# Side-chain substitutions in a minibinder against an MmcQ/YjbR family protein

The target is an MmcQ/YjbR family DNA-binding protein from Pseudomonadota.

Target sequence: MNWEEAVAFALSLPGTEMSTSYGAPAVKANGHTILSPGREAGSFCLHIDRDTVEMLMETDPDNWWQTPHYAGWPAVLVRHDSADTDRVRLMIERARDQAASRPRPRPRPVKKG

Starting minibinder sequence: SKEAERLIKELLEEIKKDLKIIKKLISDSKLKKDDEAKGAFKQIEKDFKALVEDEEADLEEYEDFKLDVVNFYFHMLSLLEQ

Computed backbone of the complex, before any changes:
């Protein structure tokens, strides 16, 4: 599943939208990023709980990994050409459900007259 | 709590380091001519200042901002690798 396919699937889920964070593409649910472009070409980043990240990397390290910048964080890189597309879909659904259960982010102060 | 305050201080220092790295990456690369990249980084700097000045900001908000900064950094790197 590549970036475009992952975005299309995520956008089919309730309460998701295509957005940006500082110009970087991001799929969001309830104001929280769940998908972003990957560090490496041929990957995307899934934002999901730390226990799930650890489980994915332990059970399928060739297709789910972190770079040092993400070490210990609730985000994991996903390989575009992973053969297990059913698992990728399930994890995107889980990330969406987690984001939907969080409080919405507080608004940042904005300069408005 | 004291634990959350300590973690926030760690994140603050990590974010400062990340912002210095990103600033140098932009200035030392073709991104120095990319007005959208520079404008977005200026907004990150502005939002970081607002986060630090917000007495109500909690650990989750600092964690979310750190992830935004890391994802921005990766986005800049991906533009350079194209």
């Amino acid at each position: 599943m590549n970036w475009e396919e992952a975005v299309a699937f995520a956008l089919s889920l309730p309460g998701t939208e295509m957005s940006t964070s500082y110009g970087a593409p991001a799929v969001k649910a309830n104001g929280h990023t769940i998908l972003s472009p990957g560090r490496e070409a041929g990957s995307f980043c899934l934002h999901i709980d730390r226990d799930t990240v650890e489980m994915l990397m332990e059970t399928d390290p060739d297709n789910w990994w972190q770079t040092p910048h993400y070490a210990g964080w609730p985000a994991v890189l996903v390989r575009h050409d992973s053969a297990d597309t059913d698992r990728v879909r399930l994890m995107i659904e889980r990330a969406r459900d987690q984001a939907a259960s969080r409080p919405r982010p507080r608004p940042r102060p904005v300069k408005k007259g | 709590s004291k634990e959350a305050e300590r973690l926030i201080k760690e994140l603050l220092e990590e974010i400062k380091k990340d912002l210095k790295i990103i600033k140098k990456l932009i200035s030392d690369s073709k991104l120095k001519k990319d007005d959208e990249a520079k404008g977005a980084f200026k907004q990150i700097e502005k939002d970081f200042k607002a986060l630090v000045e917000d007495e109500e900001a909690d650990l989750e908000e600092y964690e979310d901002f750190k992830l935004d900064v890391v994802n921005f950094y990766f986005h800049m790197l991906s533009l350079l690798e194209q």

Nothing here has been measured in the laboratory: the structures and all effects on binding are computed predictions.

## 1. D47P, D54L and E81R

With D47P, D54L and E81R, the binder is predicted to bind worse than the starting design, which remains the running best. In helix 2, Pro47 loses the hydrogen bond that aspartate makes to target Tyr22, and binder Ala40 and Gln43 also lose contact with that ring, perhaps because proline distorts the helix. Leu54, in a loop, gives up a salt bridge to target Arg106, while Arg81 in helix 3 trades a salt bridge with target Arg39 for a hydrogen bond to its backbone. New contacts with target residues 108 to 111 apparently do not compensate.

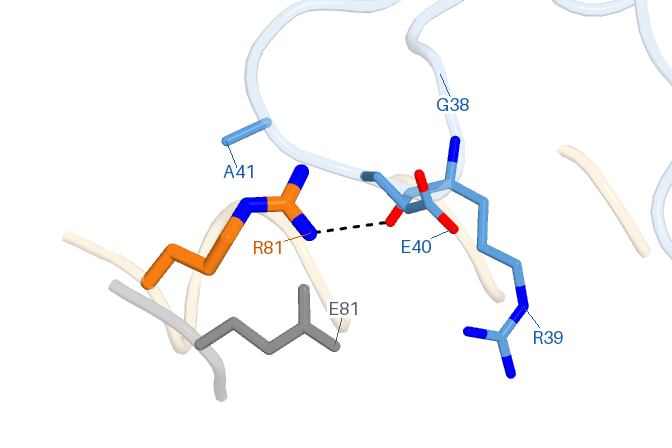
E81R beside target Arg39, Glu40 and Ala41, with the old side chain in gray, the new one in orange and target residues in blue. Throughout, dashed lines are the polar contacts of just the one model drawn; the text goes by what most predictions agree on, which may be fewer bonds.

## 2. K46Q, E61Q and D68L

Combining K46Q, E61Q and D68L gives a design that is predicted to bind far worse, and it is set aside. Position 46 in helix 2 has no lasting target contact with either side chain. In helix 3, Gln61 reduces a salt bridge with target Arg106 to a hydrogen bond, and Leu68 lies against target Tyr22 as aspartate does. Binder Glu81 also loses its bridge to target Arg39. Removing acids that face an arginine-rich surface is a plausible cause, though no substitution is isolated.

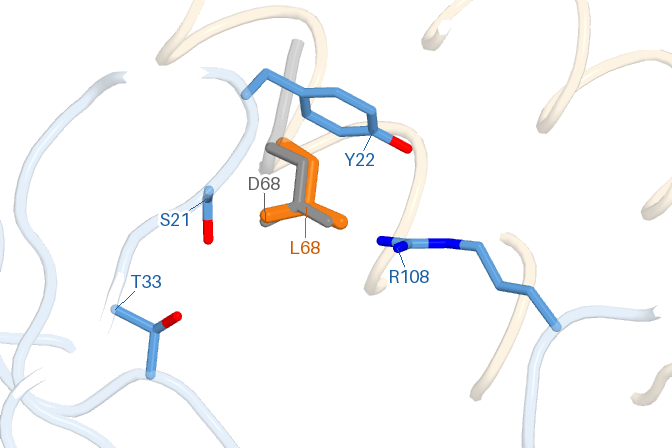
D68L among target Ser21, Tyr22, Thr33 and Arg108.

## 3. D54Q, D68L and F74Y

The variant carrying D54Q, D68L and F74Y is predicted to bind worse, so the starting design stands. Tyr74 in helix 3 keeps the phenylalanine's packing against target Arg39 and Tyr70 and adds hydrogen bonds to target Thr67 and His69. However, Gln54 only grazes target Arg106, with which aspartate forms a salt bridge, and Leu68 again removes a charge beside target Tyr22. The lost acids may outweigh anything the new hydroxyl offers.

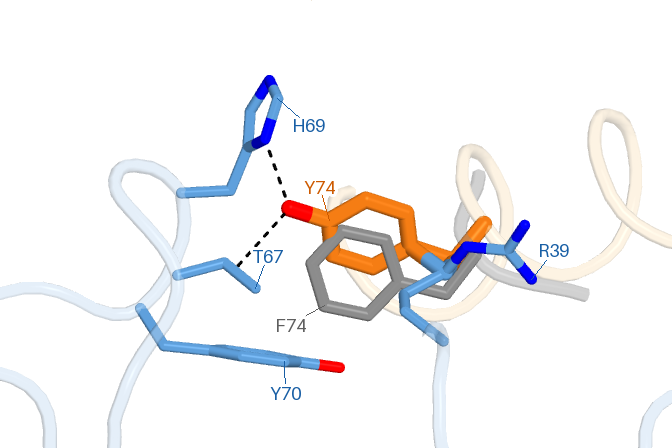
F74Y with target Arg39, Thr67, His69 and Tyr70.

## 4. K66M

With K66M alone, the design is predicted to bind far better and becomes the running best. Both side chains at this helix 3 position rest on target Trp73, but methionine covers the indole without bringing a charge, which probably suits that aromatic surface. Neighbouring binder residues gain contacts as well: Glu63 with target Pro74, Leu67 with target Ala75, and Val70 with target His69. This stretch of helix seems to settle more closely onto the target.

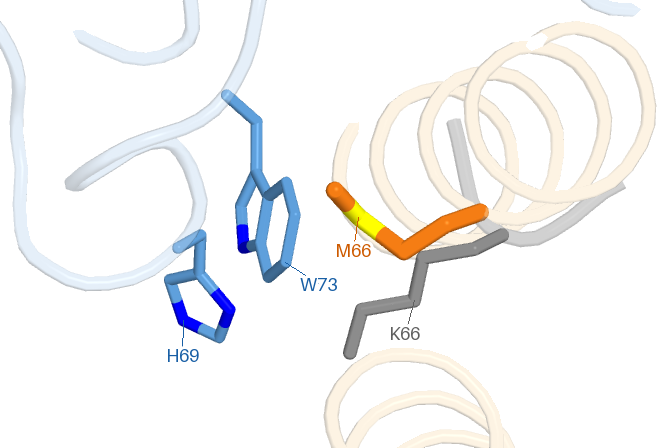
K66M next to target His69 and Trp73.

## 5. K17Q

Adding K17Q to the Met66 design yields a binder that is predicted to bind worse, and Lys17 is retained. Neither residue at this helix 1 position touches the target consistently, so the contacts do not explain the result.

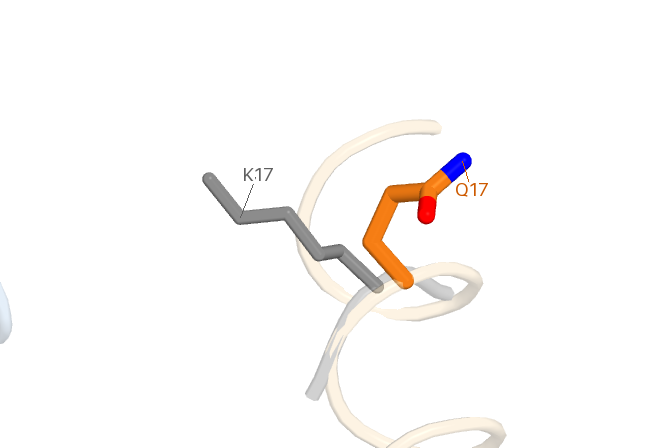
K17Q, with no target residue near enough to be drawn.

## 6. F72M

The F72M variant is predicted to bind far worse than the running best and is dropped. Met72 in helix 3 still meets target Tyr22, but binder Val70 loses contact with target His69, and binder Leu77 with target Arg39. A rigid phenyl ring may both fit the tyrosine and hold the helix in position more effectively than a flexible thioether chain.

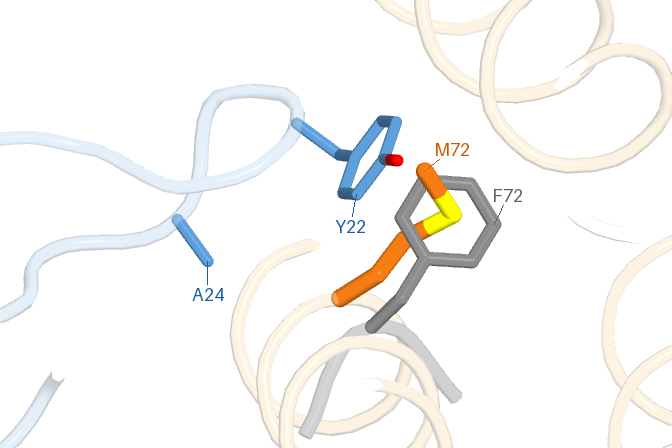
F72M beside target Tyr22 and Ala24.

## 7. E81D

After E81D, the design is predicted to bind about as well as before, and the running best keeps Glu81. Either acid, near the end of helix 3, forms a salt bridge with target Arg39. The long arginine side chain can presumably accommodate a partner that is one methylene shorter.

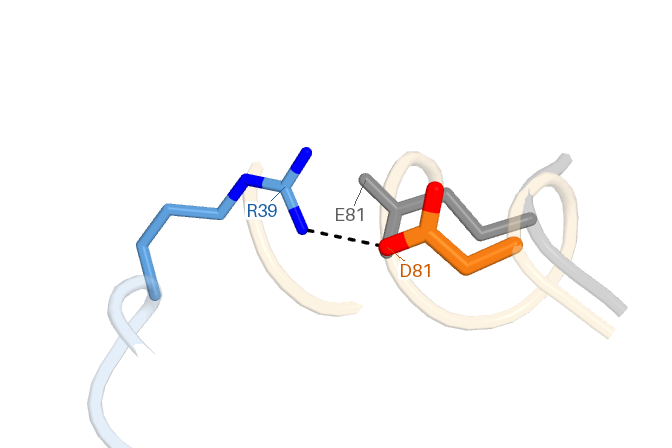
E81D opposite target Arg39.

## 8. L7K, D18E and M66Y

This step introduces L7K, D18E and M66Y, and the result is predicted to bind far worse. In helix 1, Lys7 abandons the leucine's contact with target Trp73, while Glu18 gains a hydrogen bond to target His69. Binder Tyr66 stays on Trp73 and bonds to the His69 backbone, but packing against target Pro74 and Pro25 is lost elsewhere. Uncovering part of the tryptophan may cost more than the hydrogen bonds return, although the three effects cannot be separated here. The running best is unchanged.

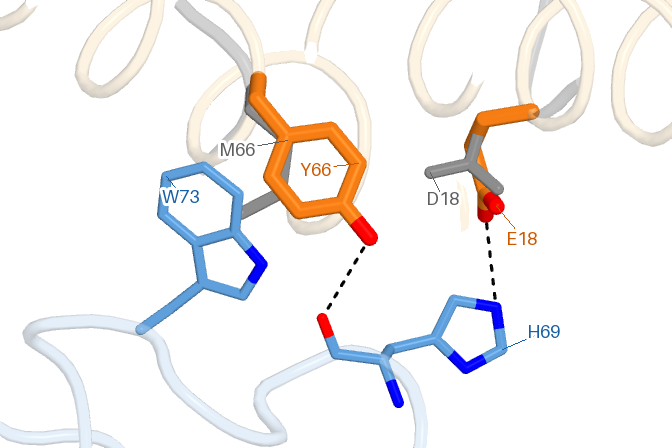
M66Y and D18E with target His69 and Trp73.

## 9. D18Q

The D18Q design is predicted to bind much like the running best and is not carried forward. Asp18 in helix 1 has no persistent target contact in this background, and glutamine only brushes target His69. The negative charge here therefore appears dispensable.

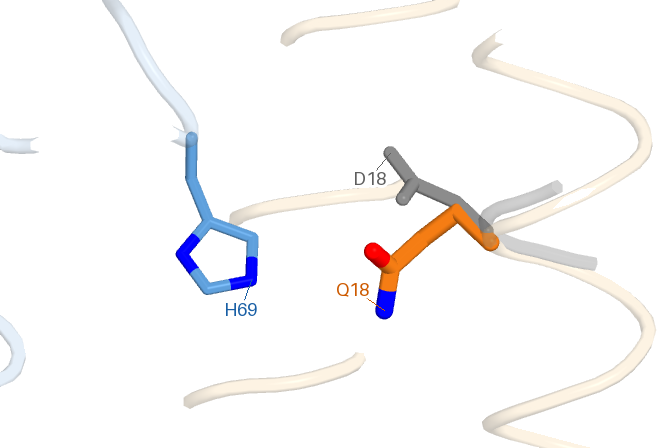
D18Q near target His69.

## 10. D18E, E60L and H75N

When D18E, E60L and H75N are made together, the binder is predicted to bind far worse, and the set is discarded. Glu18 scarcely reaches target His69. In helix 3, Leu60 still lies against target Arg102 but cannot form the glutamate's salt bridge. Binder Asn75 keeps contact with target Ala24 while losing the histidine's hydrogen bond to the backbone of target Gly23 and its packing with target Pro25. This step alone cannot show which change matters.

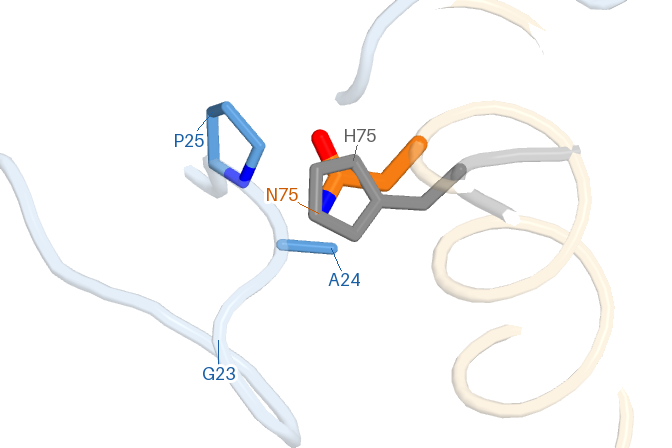
H75N alongside target Gly23, Ala24 and Pro25.

## 11. D18E, E60L and D68N

Pairing D18E and E60L with D68N produces another design that is predicted to bind far worse and is not kept. Glu18 again makes only marginal contact with target His69, and Leu60 loses the salt bridge to target Arg102 along with most of the packing. Binder Asn68 remains against target Ser21 and Tyr22 but lacks the aspartate's hydrogen bond to the serine. As in step 2, the loss of acids from helix 3 is a reasonable suspect.

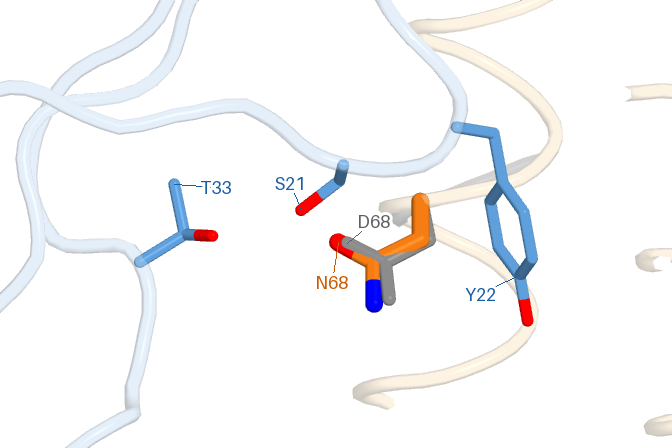
D68N with target Ser21, Tyr22 and Thr33.

## 12. H75N

With H75N by itself, the binder is predicted to bind about as well as the running best, which stays in place. The contacts with target Gly23 and Pro25 disappear as in step 10, leaving only Ala24, so they seem to contribute little. That points to D18E or E60L in the earlier decline. E60L is the likelier, since it removes a salt bridge, but neither is tested alone.

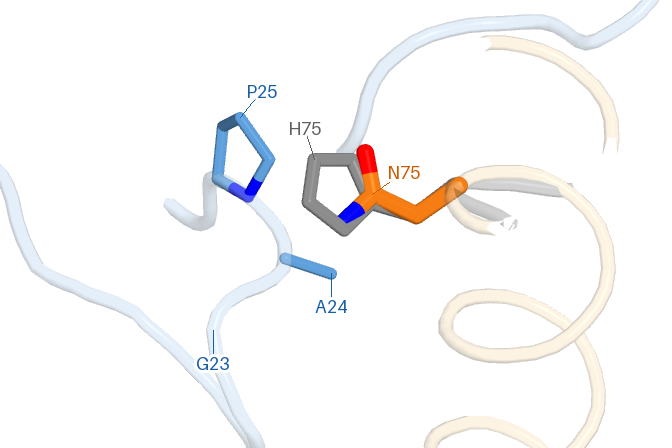
H75N facing target Gly23, Ala24 and Pro25.

## 13. D64E

The D64E substitution gives a binder that is predicted to bind worse, so Asp64 stays. Glutamate at this helix 3 position preserves the salt bridge to target Arg102 and adds packing and a hydrogen bond with target His32. These contacts offer no clear reason for the decline; possibly the longer chain fits awkwardly where aspartate already reaches its partner.

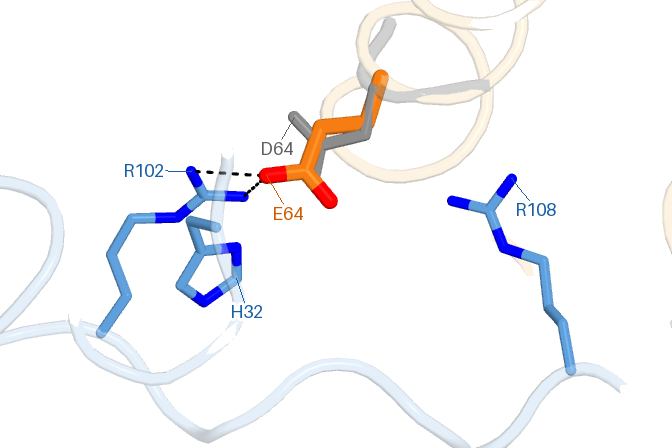
D64E among target His32, Arg102 and Arg108.

## 14. E53D, M66Y and H75N

Carrying E53D, M66Y and H75N, the design is predicted to bind better, and all three substitutions enter the running best. Position 53 in helix 2 makes no regular target contact with either acid, and Asn75 sheds the same contacts as in step 12, where it is neutral. Binder Tyr66 retains the packing on target Trp73 and also lies against target His69, hydrogen bonding to its backbone. An aromatic ring with a polar tip suits that double role, making Tyr66 the likeliest contributor, although this step does not isolate it.

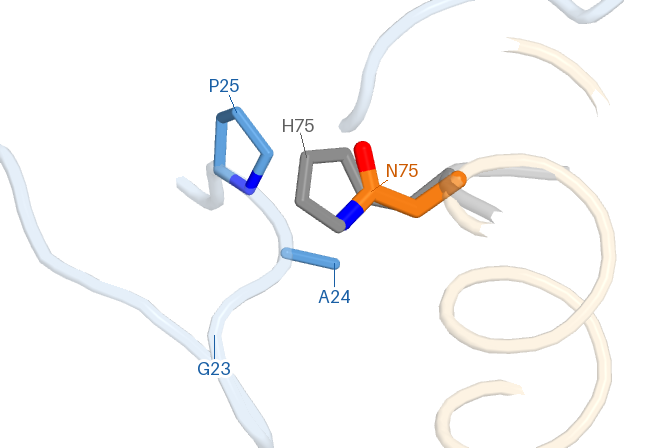
H75N shown with target Gly23, Ala24 and Pro25.

## 15. Y66K

Restoring the original lysine through Y66K gives a design that is predicted to bind far worse, and Tyr66 is kept. Lys66 touches target Trp73 but loses both interactions with target His69. Binder Leu7 and Glu10 also leave the tryptophan, although binder Glu63 and Leu67 now reach it. Together with step 4, this single substitution suggests that the site prefers a large uncharged side chain.

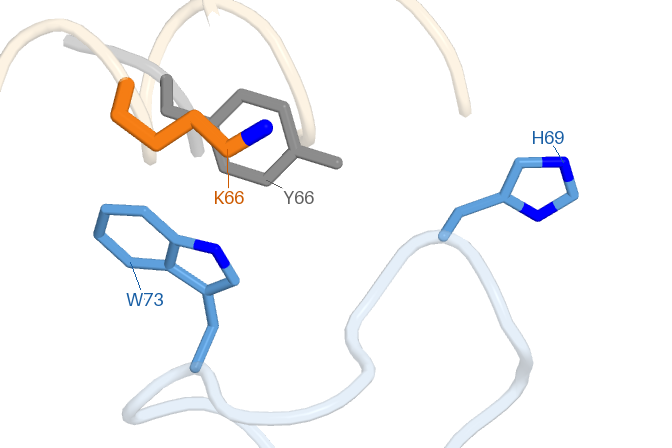
Y66K beside target His69 and Trp73.

## 16. L7K, S29D and I44M

A binder with L7K, S29D and I44M is predicted to bind far worse, leaving the running best as it is. Loop position 29 has no stable target contact before or after, and Met44 in helix 2 meets target Tyr22 as isoleucine does. Lys7 again lets go of target Trp73, as does binder Glu10, and binder Tyr66 loses its hold on target His69. Because the losses cluster around the tryptophan, L7K is the most plausible cause.

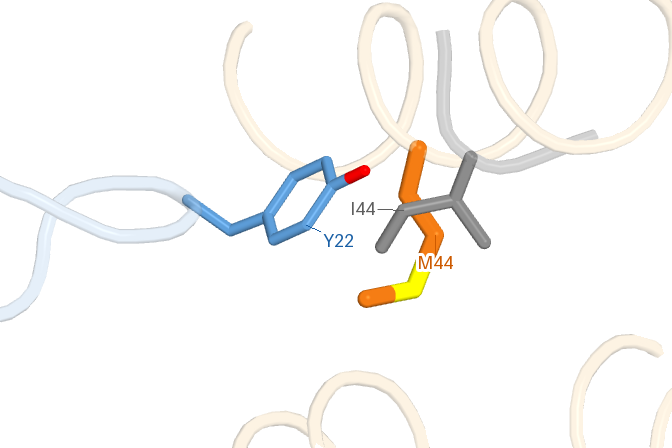
I44M against target Tyr22.

## 17. L7K, D18E and S78E

With L7K, D18E and S78E, the design is predicted to bind far worse and is not adopted. Glu18 maintains the hydrogen bond that Asp18 now makes to target His69, and Glu78 in helix 3 loses only a glancing contact with target Arg39. The larger changes repeat step 16: binder positions 7 and 10 leave target Trp73, and Tyr66 separates from target His69. L7K is common to both steps and to step 8, which strengthens the inference that the leucine supports this patch.

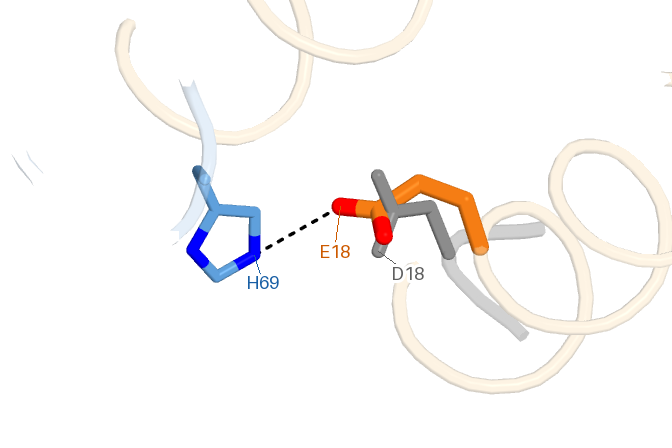
D18E next to target His69.

## 18. D64E, L67I and Y73F

The combination of D64E, L67I and Y73F, all in helix 3, is predicted to bind worse and is not retained. Glu64 again reaches target His32. The β-branched Ile67 keeps target Tyr70 and Ala75 but loses His47 and Pro74, while binder Phe73 only skims target His69. Binder Asp68 also loses its hydrogen bond to target Ser21. Since D64E is unfavourable alone, the effect of the other two substitutions remains uncertain.

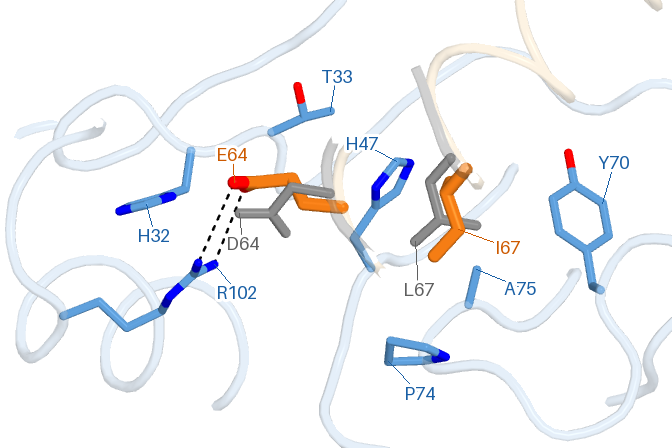
L67I and D64E with target His32, His47, Tyr70, Pro74, Ala75 and Arg102.

## The final design and the target's preferences

The best design overall is that of step 14. It differs from the start by E53D, K66Y and H75N, and is predicted to bind far better.

Final sequence: SKEAERLIKELLEEIKKDLKIIKKLISDSKLKKDDEAKGAFKQIEKDFKALVDDEEADLEEYEDFYLDVVNFYFNMLSLLEQ

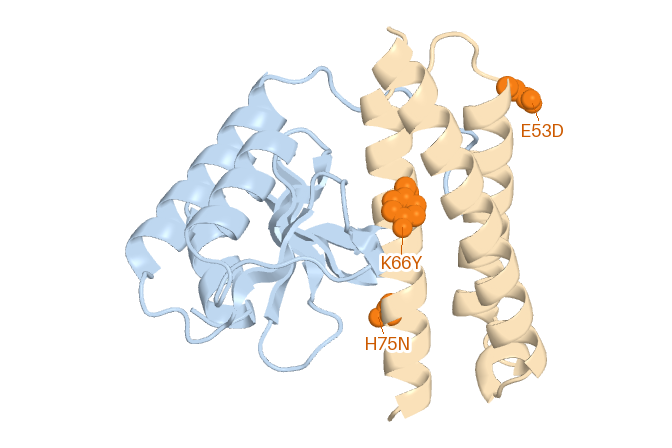
The final complex, with the target in pale blue, the binder in pale orange and the side chains that differ from the start as orange spheres.

The predictions favor an interface carried by helix 3, with uncharged packing around target Trp73 and His69. Binder position 66 gives the clearest evidence: methionine and tyrosine both do far better than lysine, and tyrosine also bonds to the target backbone. Leucine at position 7 appears to support this patch, with binder Leu67, Val70 and Phe74 extending the packing over target Tyr70. At target Tyr22, binder Ile44, Asp47, Phe65, Asp68 and Phe72 surround the ring, and position 72 strongly prefers phenylalanine to methionine.

The predictions also favor acids opposite the target's arginines: binder Asp54 and Glu61 for Arg106, Glu60 and Asp64 for Arg102, and either acid at position 81 for Arg39. Glutamine at 18 and asparagine at 75 are tolerated. Single substitutions argue against Lys66, Met72, Glu64 and Gln17 in the binder. Combined substitutions argue, less certainly, against Lys7, Glu18, Pro47 and removing the charge at positions 54, 60, 61 or 68.